An antibody Fv against the inner membrane protein YjjP

Target, YjjP from Gammaproteobacteria (possibly a single domain): MMMEQAYQRGVTRACVQTALLLLQHGAESTVVVQMAQRLGIALGVESVECALTANAVVITTLSNQHCITTVRKIPIKASICKW

Starting heavy (HC) and light (LC) chains, each numbered sequentially: VH: EVQLVESGGGLVQPGGSLRLSCAASEFTSGGLAQSWVRQAPGKGLEWVSVIIFDEEIDYADSVKGRFTISRDSSKNTLYLQMNSLRAEDTAVYYCARFGHFAALAYWGQGTLVTVSS VL: DIQMTQPPSPLFASVGDRVTITCRASQSISNSLAWYQQKPGKAPKLLIYKASNLLSGVPSRFSGSGSETEFTLTISSLQPDDFATYYCQQYSETTITFGQGTKVEIK

Here is the predicted structure of the unmutated complex.
Amino acid sequence: MMMEQAYQRGVTRACVQTALLLLQHGAESTVVVQMAQRLGIALGVESVECALTANAVVITTLSNQHCITTVRKIPIKASICKW
Amino acid sequence: EVQLVESGGGLVQPGGSLRLSCAASEFTSGGLAQSWVRQAPGKGLEWVSVIIFDEEIDYADSVKGRFTISRDSSKNTLYLQMNSLRAEDTAVYYCARFGHFAALAYWGQGTLVTVSS
Amino acid sequence: DIQMTQPPSPLFASVGDRVTITCRASQSISNSLAWYQQKPGKAPKLLIYKASNLLSGVPSRFSGSGSETEFTLTISSLQPDDFATYYCQQYSETTITFGQGTKVEIK
Repeated sequence: MMMEQAYQRGVTRACVQTALLLLQHGAESTVVVQMAQRLGIALGVESVECALTANAVVITTLSNQHCITTVRKIPIKASICKW
Repeated sequence: EVQLVESGGGLVQPGGSLRLSCAASEFTSGGLAQSWVRQAPGKGLEWVSVIIFDEEIDYADSVKGRFTISRDSSKNTLYLQMNSLRAEDTAVYYCARFGHFAALAYWGQGTLVTVSS
Repeated sequence: DIQMTQPPSPLFASVGDRVTITCRASQSISNSLAWYQQKPGKAPKLLIYKASNLLSGVPSRFSGSGSETEFTLTISSLQPDDFATYYCQQYSETTITFGQGTKVEIK
């Protein structure tokens, strides 16, 4: 497996997981987006795009002309069903 | 800034098992990619295994099927389960972490594993 | 797996010499190549990453060059602290492999 792609995939998943954790703890969407972007840049990708919808987090990382996108459903719990 | 400390080495008979641990003092940007590297007495460095996000795991052919790499992110600890040990597995085992630029920037002090009758 | 080959060891040199250590990959690894220094009884120390990027704190007499399959580490003027074993390592694939090492010894 190509090391760069494996690492970038890992970074993308870490960004999504961080976004989900922040949402679970009630962080504002602006903070969630900023933190996900800062994490990806700190881990070495060139850019991070983060979109939050009512039902999902969509994160795309760009590195060396290669994009990786991860989509995860936002878990439906009583504590997060109000937004 | 990051300190890696290996433990779990010792003397074991052929066919035995050991579990190595590597504790890290703090999380780093490279903590998502980690490796075990070994060095037999008087010999060069030999890559053993790599783990990225608990999903991307690879092993050297010489240990495949006998060794298992894993980590516990809650304890910031890397493990190497070594089964069916052989004399040629005798080495100092280093844990190492990838730095921001994807080279092994952080190394522990090593733990000695001796496989002998 | 990608095989990394370094020339025969040891390499004998005197303080002040220009020392060049080569490393060849069995297939292209672009610039995903690192150089490490190791002294007896100690863990390896990263010197150079991405073939040519000097890690902060490493003396400027060290330099790296090359790409694809052929790489060199150069010490422009050998110092007493530089007698050690030098390893190249590829990280192009998840099967990250090392060269066998080149020991630089006093002539």

All structures and binding outcomes here are computed predictions, not measurements.

Round 1. In silico, the LC Tyr91Asp variant's affinity declines relative to the starting design. This CDR-L3 tyrosine only grazes target Met3, yet with aspartate the complex cannot be placed reliably. The ring may support the loop in a way its contacts do not show.

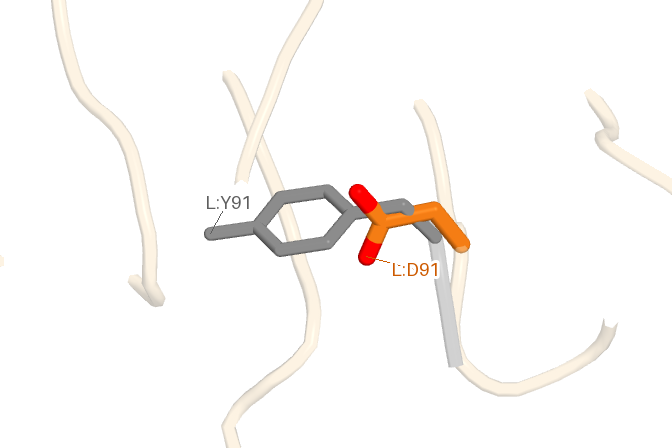
LC Tyr91Asp is laid onto the earlier pose, with the old side chain gray and the new one orange; target residues, blue in close-ups, are too distant to appear. The close-ups each come from a single predicted structure, whose polar contacts are dashed; only those that persist from model to model count as bonds in the text.

Round 2. For HC Ile52Pro, the model expects binding to fall. The CDR-H2 isoleucine rests against target Met3 and Ala6, and the proline variant has no dependable binding mode. Proline may both shorten that hydrophobic reach and strain the loop.

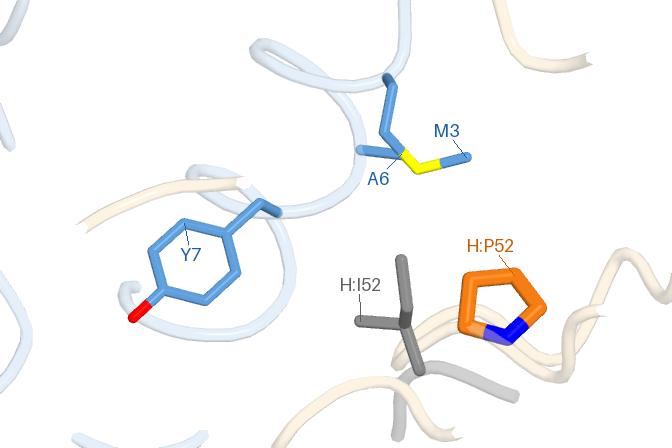
HC Ile52Pro is shown with target Met3, Ala6 and Tyr7.

Round 3. Introduced into this binder, HC Ala33Trp is predicted to be a neutral change for binding. The CDR-H1 alanine has no consistent partner, whereas tryptophan reaches target Tyr7. HC Ile52 loses target Met3, however, so the gain and loss may cancel.

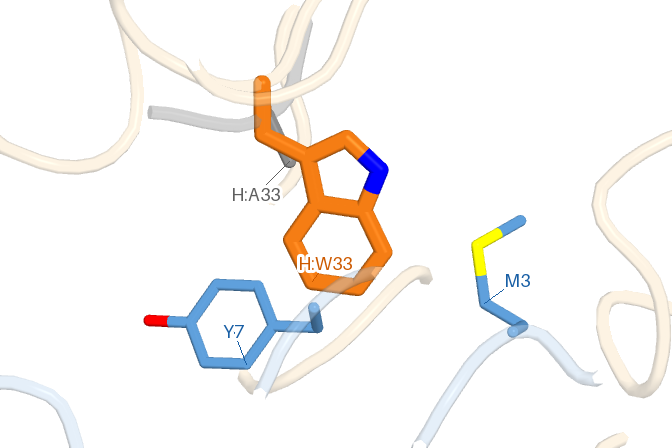
HC Ala33Trp is shown with target Met3 and Tyr7.

Round 4. Where HC Ile52Ser is made, predicted affinity slips. The binding mode again becomes uncertain, and a small polar serine is probably a poor cover for the nonpolar side chains of target Met3 and Ala6. The starting design remains the running best.

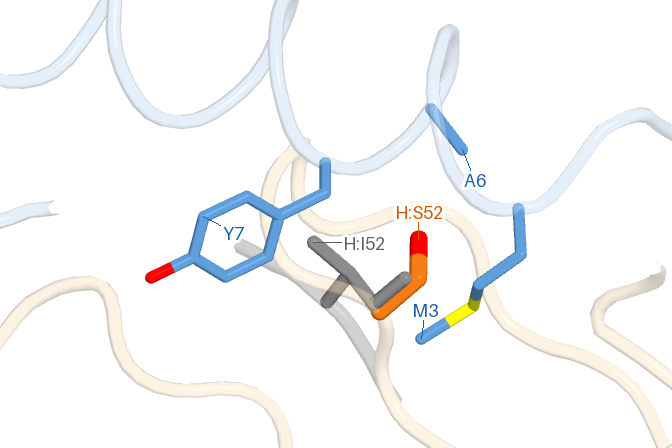
HC Ile52Ser is laid onto the earlier pose, beside target Met3, Ala6 and Tyr7.

Round 5. Flagging HC His100Ala: predicted to be far tighter than the running best. The CDR-H3 histidine only brushes target Ala42 and Leu43, and alanine makes no consistent contact. The binder resettles, though: HC Leu32 gains target Val11 and HC Phe53 gains target Arg13 and Gln17, while HC Ile52 loses target Met3. The histidine's bulk may have been obstructing a better fit along the helix. This variant becomes the running best.

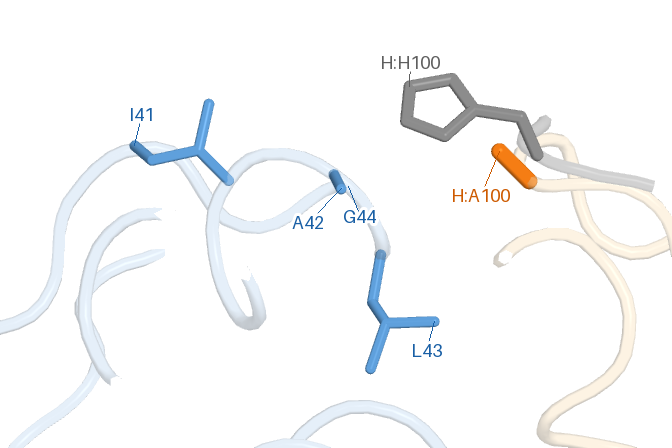
HC His100Ala is shown with target Ile41, Ala42, Leu43 and Gly44.

Round 6. In silico, the HC Ser29Arg/HC Glu56Asp/LC Ser92Thr variant's affinity is on par with the running best. HC Arg29 finds no regular partner where serine skimmed target Ala42 and Leu43, and LC Ile96 loses target Met3. HC Asp56 keeps the salt bridges to target Arg9 and Arg13, and LC Thr92 keeps the backbone hydrogen bond to target Met3. These conserved polar links may explain the tie, and nothing is carried forward.

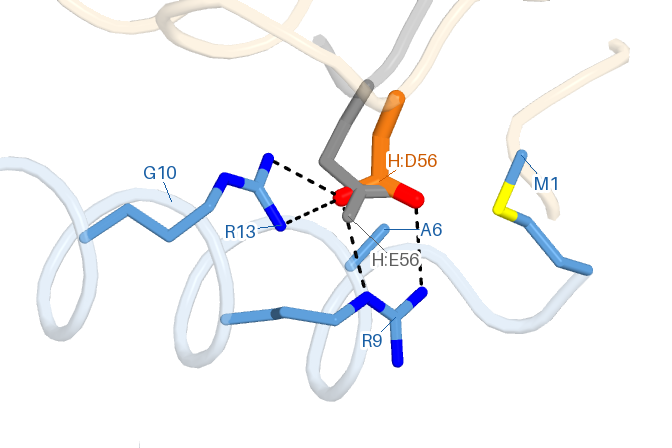
HC Glu56Asp is shown with target Met1, Ala6, Arg9, Gly10 and Arg13.

Round 7. For HC Glu56Ile/HC Phe98Tyr/LC Ser92Val, the model expects binding to fall sharply. No reliable complex emerges. Isoleucine cannot replace the salt bridges to target Arg9 and Arg13, a plausible cause, but the other substitutions both alter residues touching target Met3 and may share the blame.

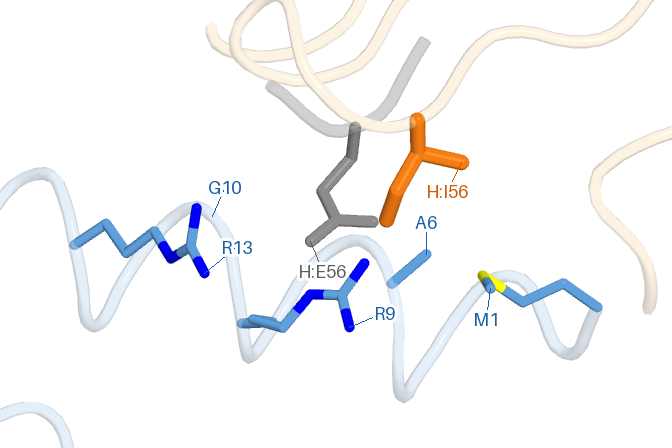
HC Glu56Ile is shown with target Met1, Ala6, Arg9, Gly10 and Arg13.

Round 8. Introduced into this binder, LC Thr94Tyr is a large predicted setback for binding. The CDR-L3 threonine lies against target Met3 and forms a backbone hydrogen bond with target Met1. With tyrosine the placement is uncertain, perhaps because the ring crowds the target's N-terminus.

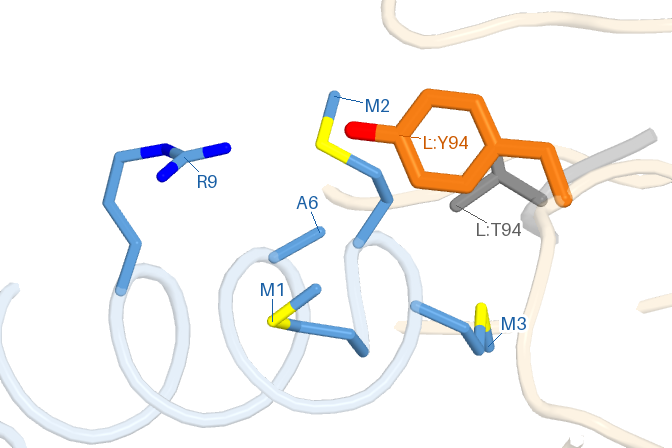
LC Thr94Tyr is shown with target Met1, Met2, Met3, Ala6 and Arg9.

Round 9. Where HC Ile52Leu/LC Tyr91Arg/LC Ser92Arg is made, modelled affinity drops steeply. LC Arg91 forms a salt bridge with target Glu4, and LC Arg92 touches target Met2 while keeping its backbone bond. HC Leu52 trades target Ala6 and Tyr7 for Met3. The binder moves, gaining contacts around target Tyr7, but HC Leu32 loses target Val11 and Leu43, and HC Phe53 loses target Arg13. The new salt bridge apparently cannot make up for the disturbed packing.

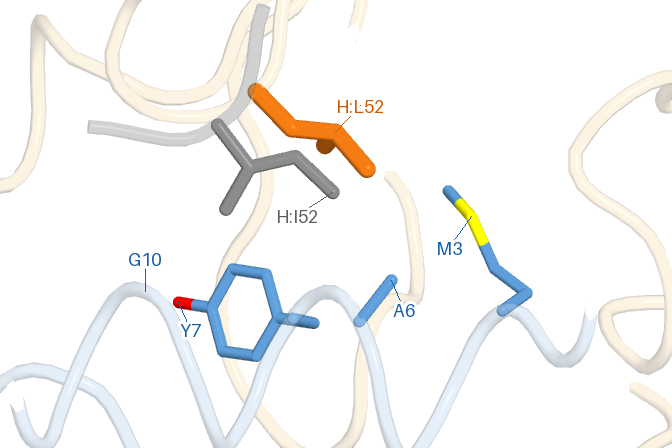
HC Ile52Leu is shown with target Met3, Ala6, Tyr7 and Gly10.

Round 10. Flagging LC Tyr91Phe: predicted to be much looser than the running best. Both rings only graze target Met3, so the contacts do not explain the drop. Since only the hydroxyl is removed, the position seems to need tyrosine itself, beyond just an aromatic ring.

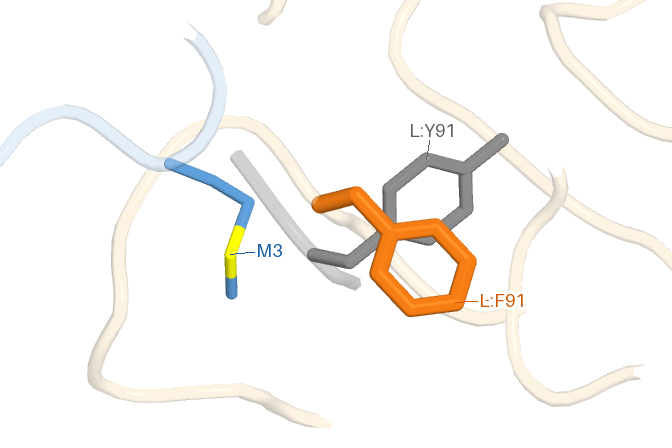
LC Tyr91Phe is shown with target Met3.

Round 11. In silico, the HC Glu56Phe variant's affinity declines greatly relative to the running best. Phenylalanine touches only target Met1, giving up the salt bridges to target Arg9 and Arg13. HC Phe53 also leaves target Arg13 and Gln17 for Tyr7, Val11 and Leu43, and HC Leu32 loses target Val11. The acid appears to anchor CDR-H2 to the helix.

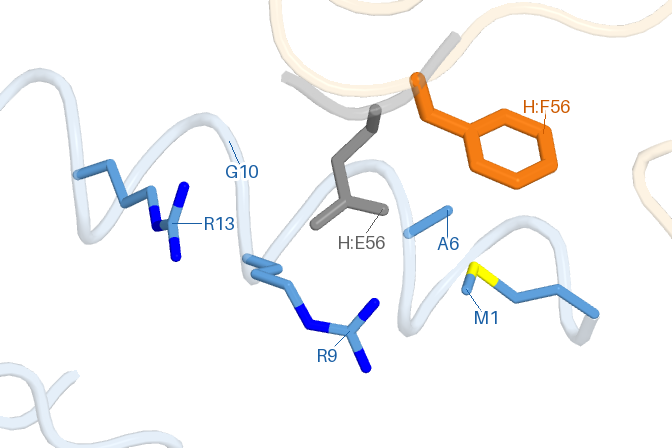
HC Glu56Phe is shown with target Met1, Ala6, Arg9, Gly10 and Arg13.

Round 12. For HC Ser29Phe/HC Leu32Ile/LC Glu93Asp, the model expects binding to fall. HC Phe29 adds packing against target Leu39 and Leu43, HC Ile32 keeps leucine's partners (target Tyr7, Gly10, Val11 and Leu43), and LC Asp93 stays peripheral. HC Ile52 regains target Met3, while LC Ile96 loses it and HC Glu56 loses packing against target Arg9. These mixed changes point to no clear cause.

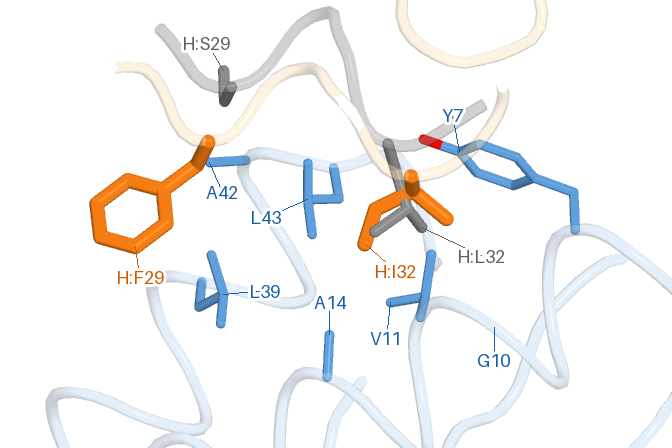
HC Leu32Ile and HC Ser29Phe are shown with target residues including Tyr7, Val11, Leu39 and Leu43.

Round 13. Introduced into this binder, HC Leu32Ile/HC Asp54Leu/LC Ser32Tyr is a predicted improvement for binding. HC Ile32 again keeps the same partners, and HC Leu54 drops aspartate's faint contact with target Arg13 and Gln17. In CDR-L1, LC Tyr32 hydrogen-bonds to target Glu4, which serine did not reach. HC Phe101 gains target Met3 and Glu4, and HC Ile52 takes up target Met3 as LC Ile96 loses it. A closer grip on the start of the helix may be responsible, though no substitution is tested alone. All three enter the running best.

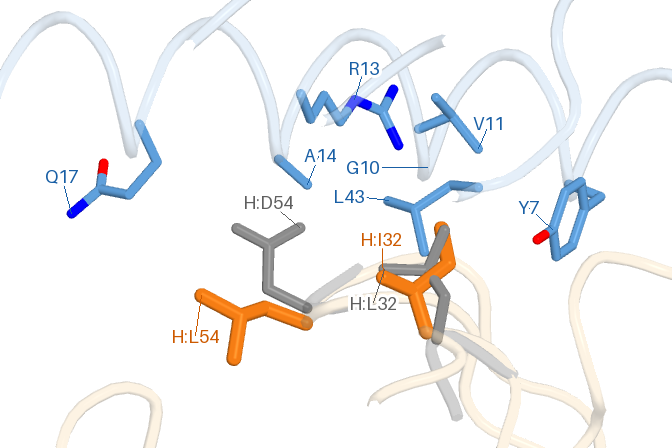
HC Leu32Ile and HC Asp54Leu are shown with target residues including Tyr7, Val11, Arg13, Gln17 and Leu43.

Round 14. Where HC Ala33Val is made, predicted affinity climbs. Alanine by now touches target Tyr7, and valine reaches target Met3 as well, although HC Glu56 loses target Ala6. A modest branched side chain seems to fill this space well, whereas tryptophan, in the starting design, reached only Tyr7. Valine is carried forward.

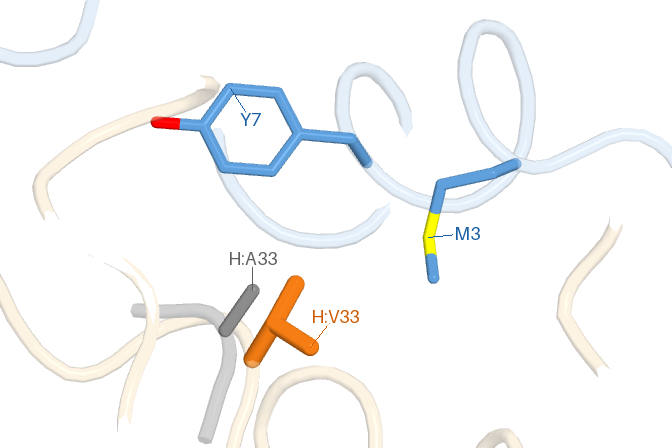
HC Ala33Val is shown with target Met3 and Tyr7.

Round 15. Flagging HC Glu56Asp: probably indistinguishable from the running best in predicted affinity. Aspartate retains the contact with target Met1 and the salt bridges to target Arg9 and Arg13. Charge appears to matter more than length here. Glutamate stays.

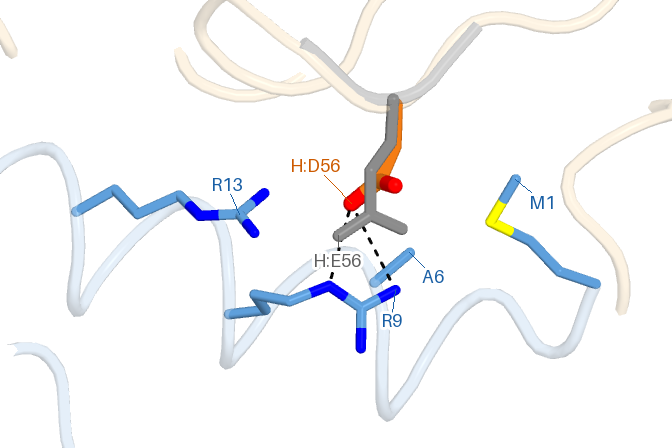
HC Glu56Asp is shown with target Met1, Ala6, Arg9 and Arg13.

Round 16. In silico, the HC Ile32Gly/HC Ile52Ser/HC Asp58Arg variant's affinity falls far below the running best. The complex has no trustworthy arrangement. Glycine removes the side chain covering target Tyr7, Gly10, Val11 and Leu43, and serine, already unfavorable alone, replaces the isoleucine against target Ala6. Lost hydrophobic packing is a likely cause, though the charge reversal near target Met1 may contribute.

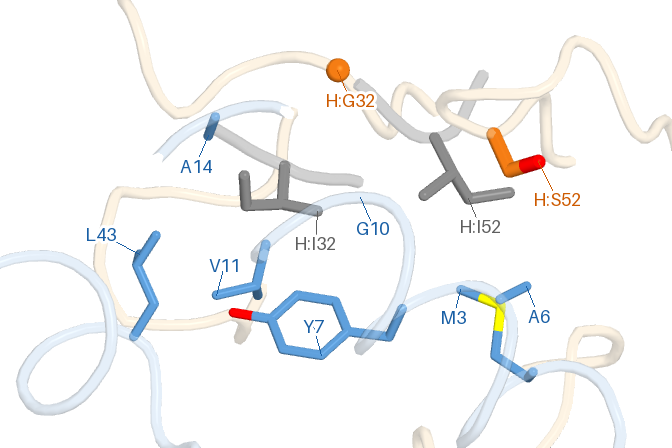
HC Ile32Gly and HC Ile52Ser are shown with target residues including Ala6, Tyr7, Val11 and Leu43.

Round 17. For HC Gly30Asp/HC Glu56Ser/HC Phe98Arg, the model expects binding to fall. HC Asp30, like glycine, only skims target Leu43. HC Arg98 exchanges target Met3 for Tyr7 and a salt bridge to Glu4, while HC Ser56 forfeits both arginine salt bridges. CDR-H2 rearranges, with HC Leu54 gaining target Arg13 and HC Phe53 losing target Gly10 and Gln17. The result fits a need for an acid at HC position 56, without isolating it.

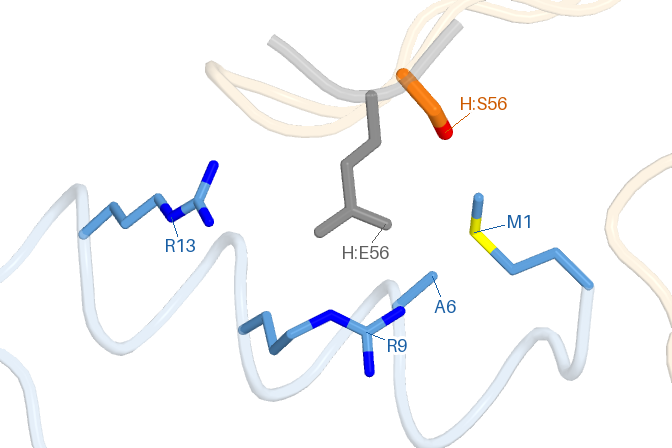
HC Glu56Ser is shown with target Met1, Ala6, Arg9 and Arg13.

Round 18. Introduced into this binder, HC Phe101Met is predicted to be neutral for binding. The CDR-H3 phenylalanine touches target Met3, Glu4 and Tyr7, with a backbone hydrogen bond to Tyr7. Methionine keeps only the packing against Tyr7, which suggests the other contacts add little. Phenylalanine stays.

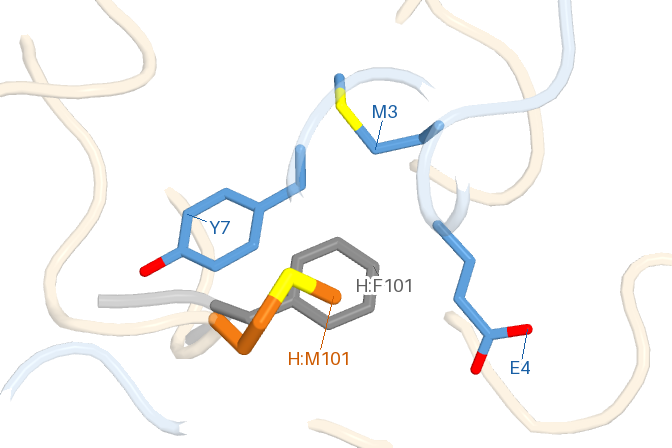
HC Phe101Met is shown with target Met3, Glu4 and Tyr7.

The overall best is the round 14 design, carrying HC Leu32Ile/HC Ala33Val/HC Asp54Leu/HC His100Ala/LC Ser32Tyr. Its interface is modelled with confidence, and it is predicted to bind far better than the start.

Final sequences: VH: EVQLVESGGGLVQPGGSLRLSCAASEFTSGGIVQSWVRQAPGKGLEWVSVIIFLEEIDYADSVKGRFTISRDSSKNTLYLQMNSLRAEDTAVYYCARFGAFAALAYWGQGTLVTVSS VL: DIQMTQPPSPLFASVGDRVTITCRASQSISNYLAWYQQKPGKAPKLLIYKASNLLSGVPSRFSGSGSETEFTLTISSLQPDDFATYYCQQYSETTITFGQGTKVEIK

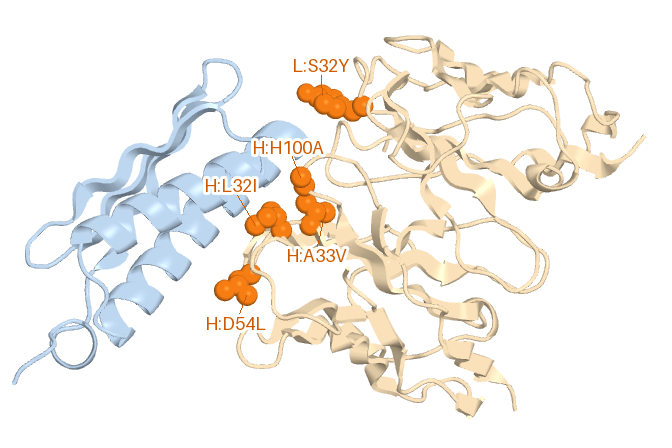
The final complex is shown with the target pale blue, the binder pale orange and side chains that differ from the start as orange spheres.

Against this target, the predictions favor hydrophobic cover along the N-terminal helix. Medium-sized aliphatic side chains suit HC Ile32 (against target Tyr7, Gly10, Val11 and Leu43), HC Val33 (target Met3 and Tyr7) and HC Ile52 (target Ala6). Aromatic HC Phe53 spans target Gly10 to Gln17, and HC Phe98 meets target Met3. HC position 100 does better with small alanine than with histidine, while HC position 101 accepts phenylalanine or methionine.

The predictions also favor an acid of either length at HC position 56, facing target Arg9 and Arg13, with HC Glu55 also pairing with Arg13. LC Ser92 and LC Thr94 hold the target's N-terminus through backbone hydrogen bonds, and LC Tyr32 bonds to target Glu4. They disfavor removing the acid at HC position 56, putting proline or serine at HC position 52, placing a bulky ring at LC position 94, and replacing LC Tyr91, however slight its contact looks. Neither variant that added an arginine salt bridge to target Glu4 came out ahead, so new contacts seem worthwhile only when the existing ones largely survive.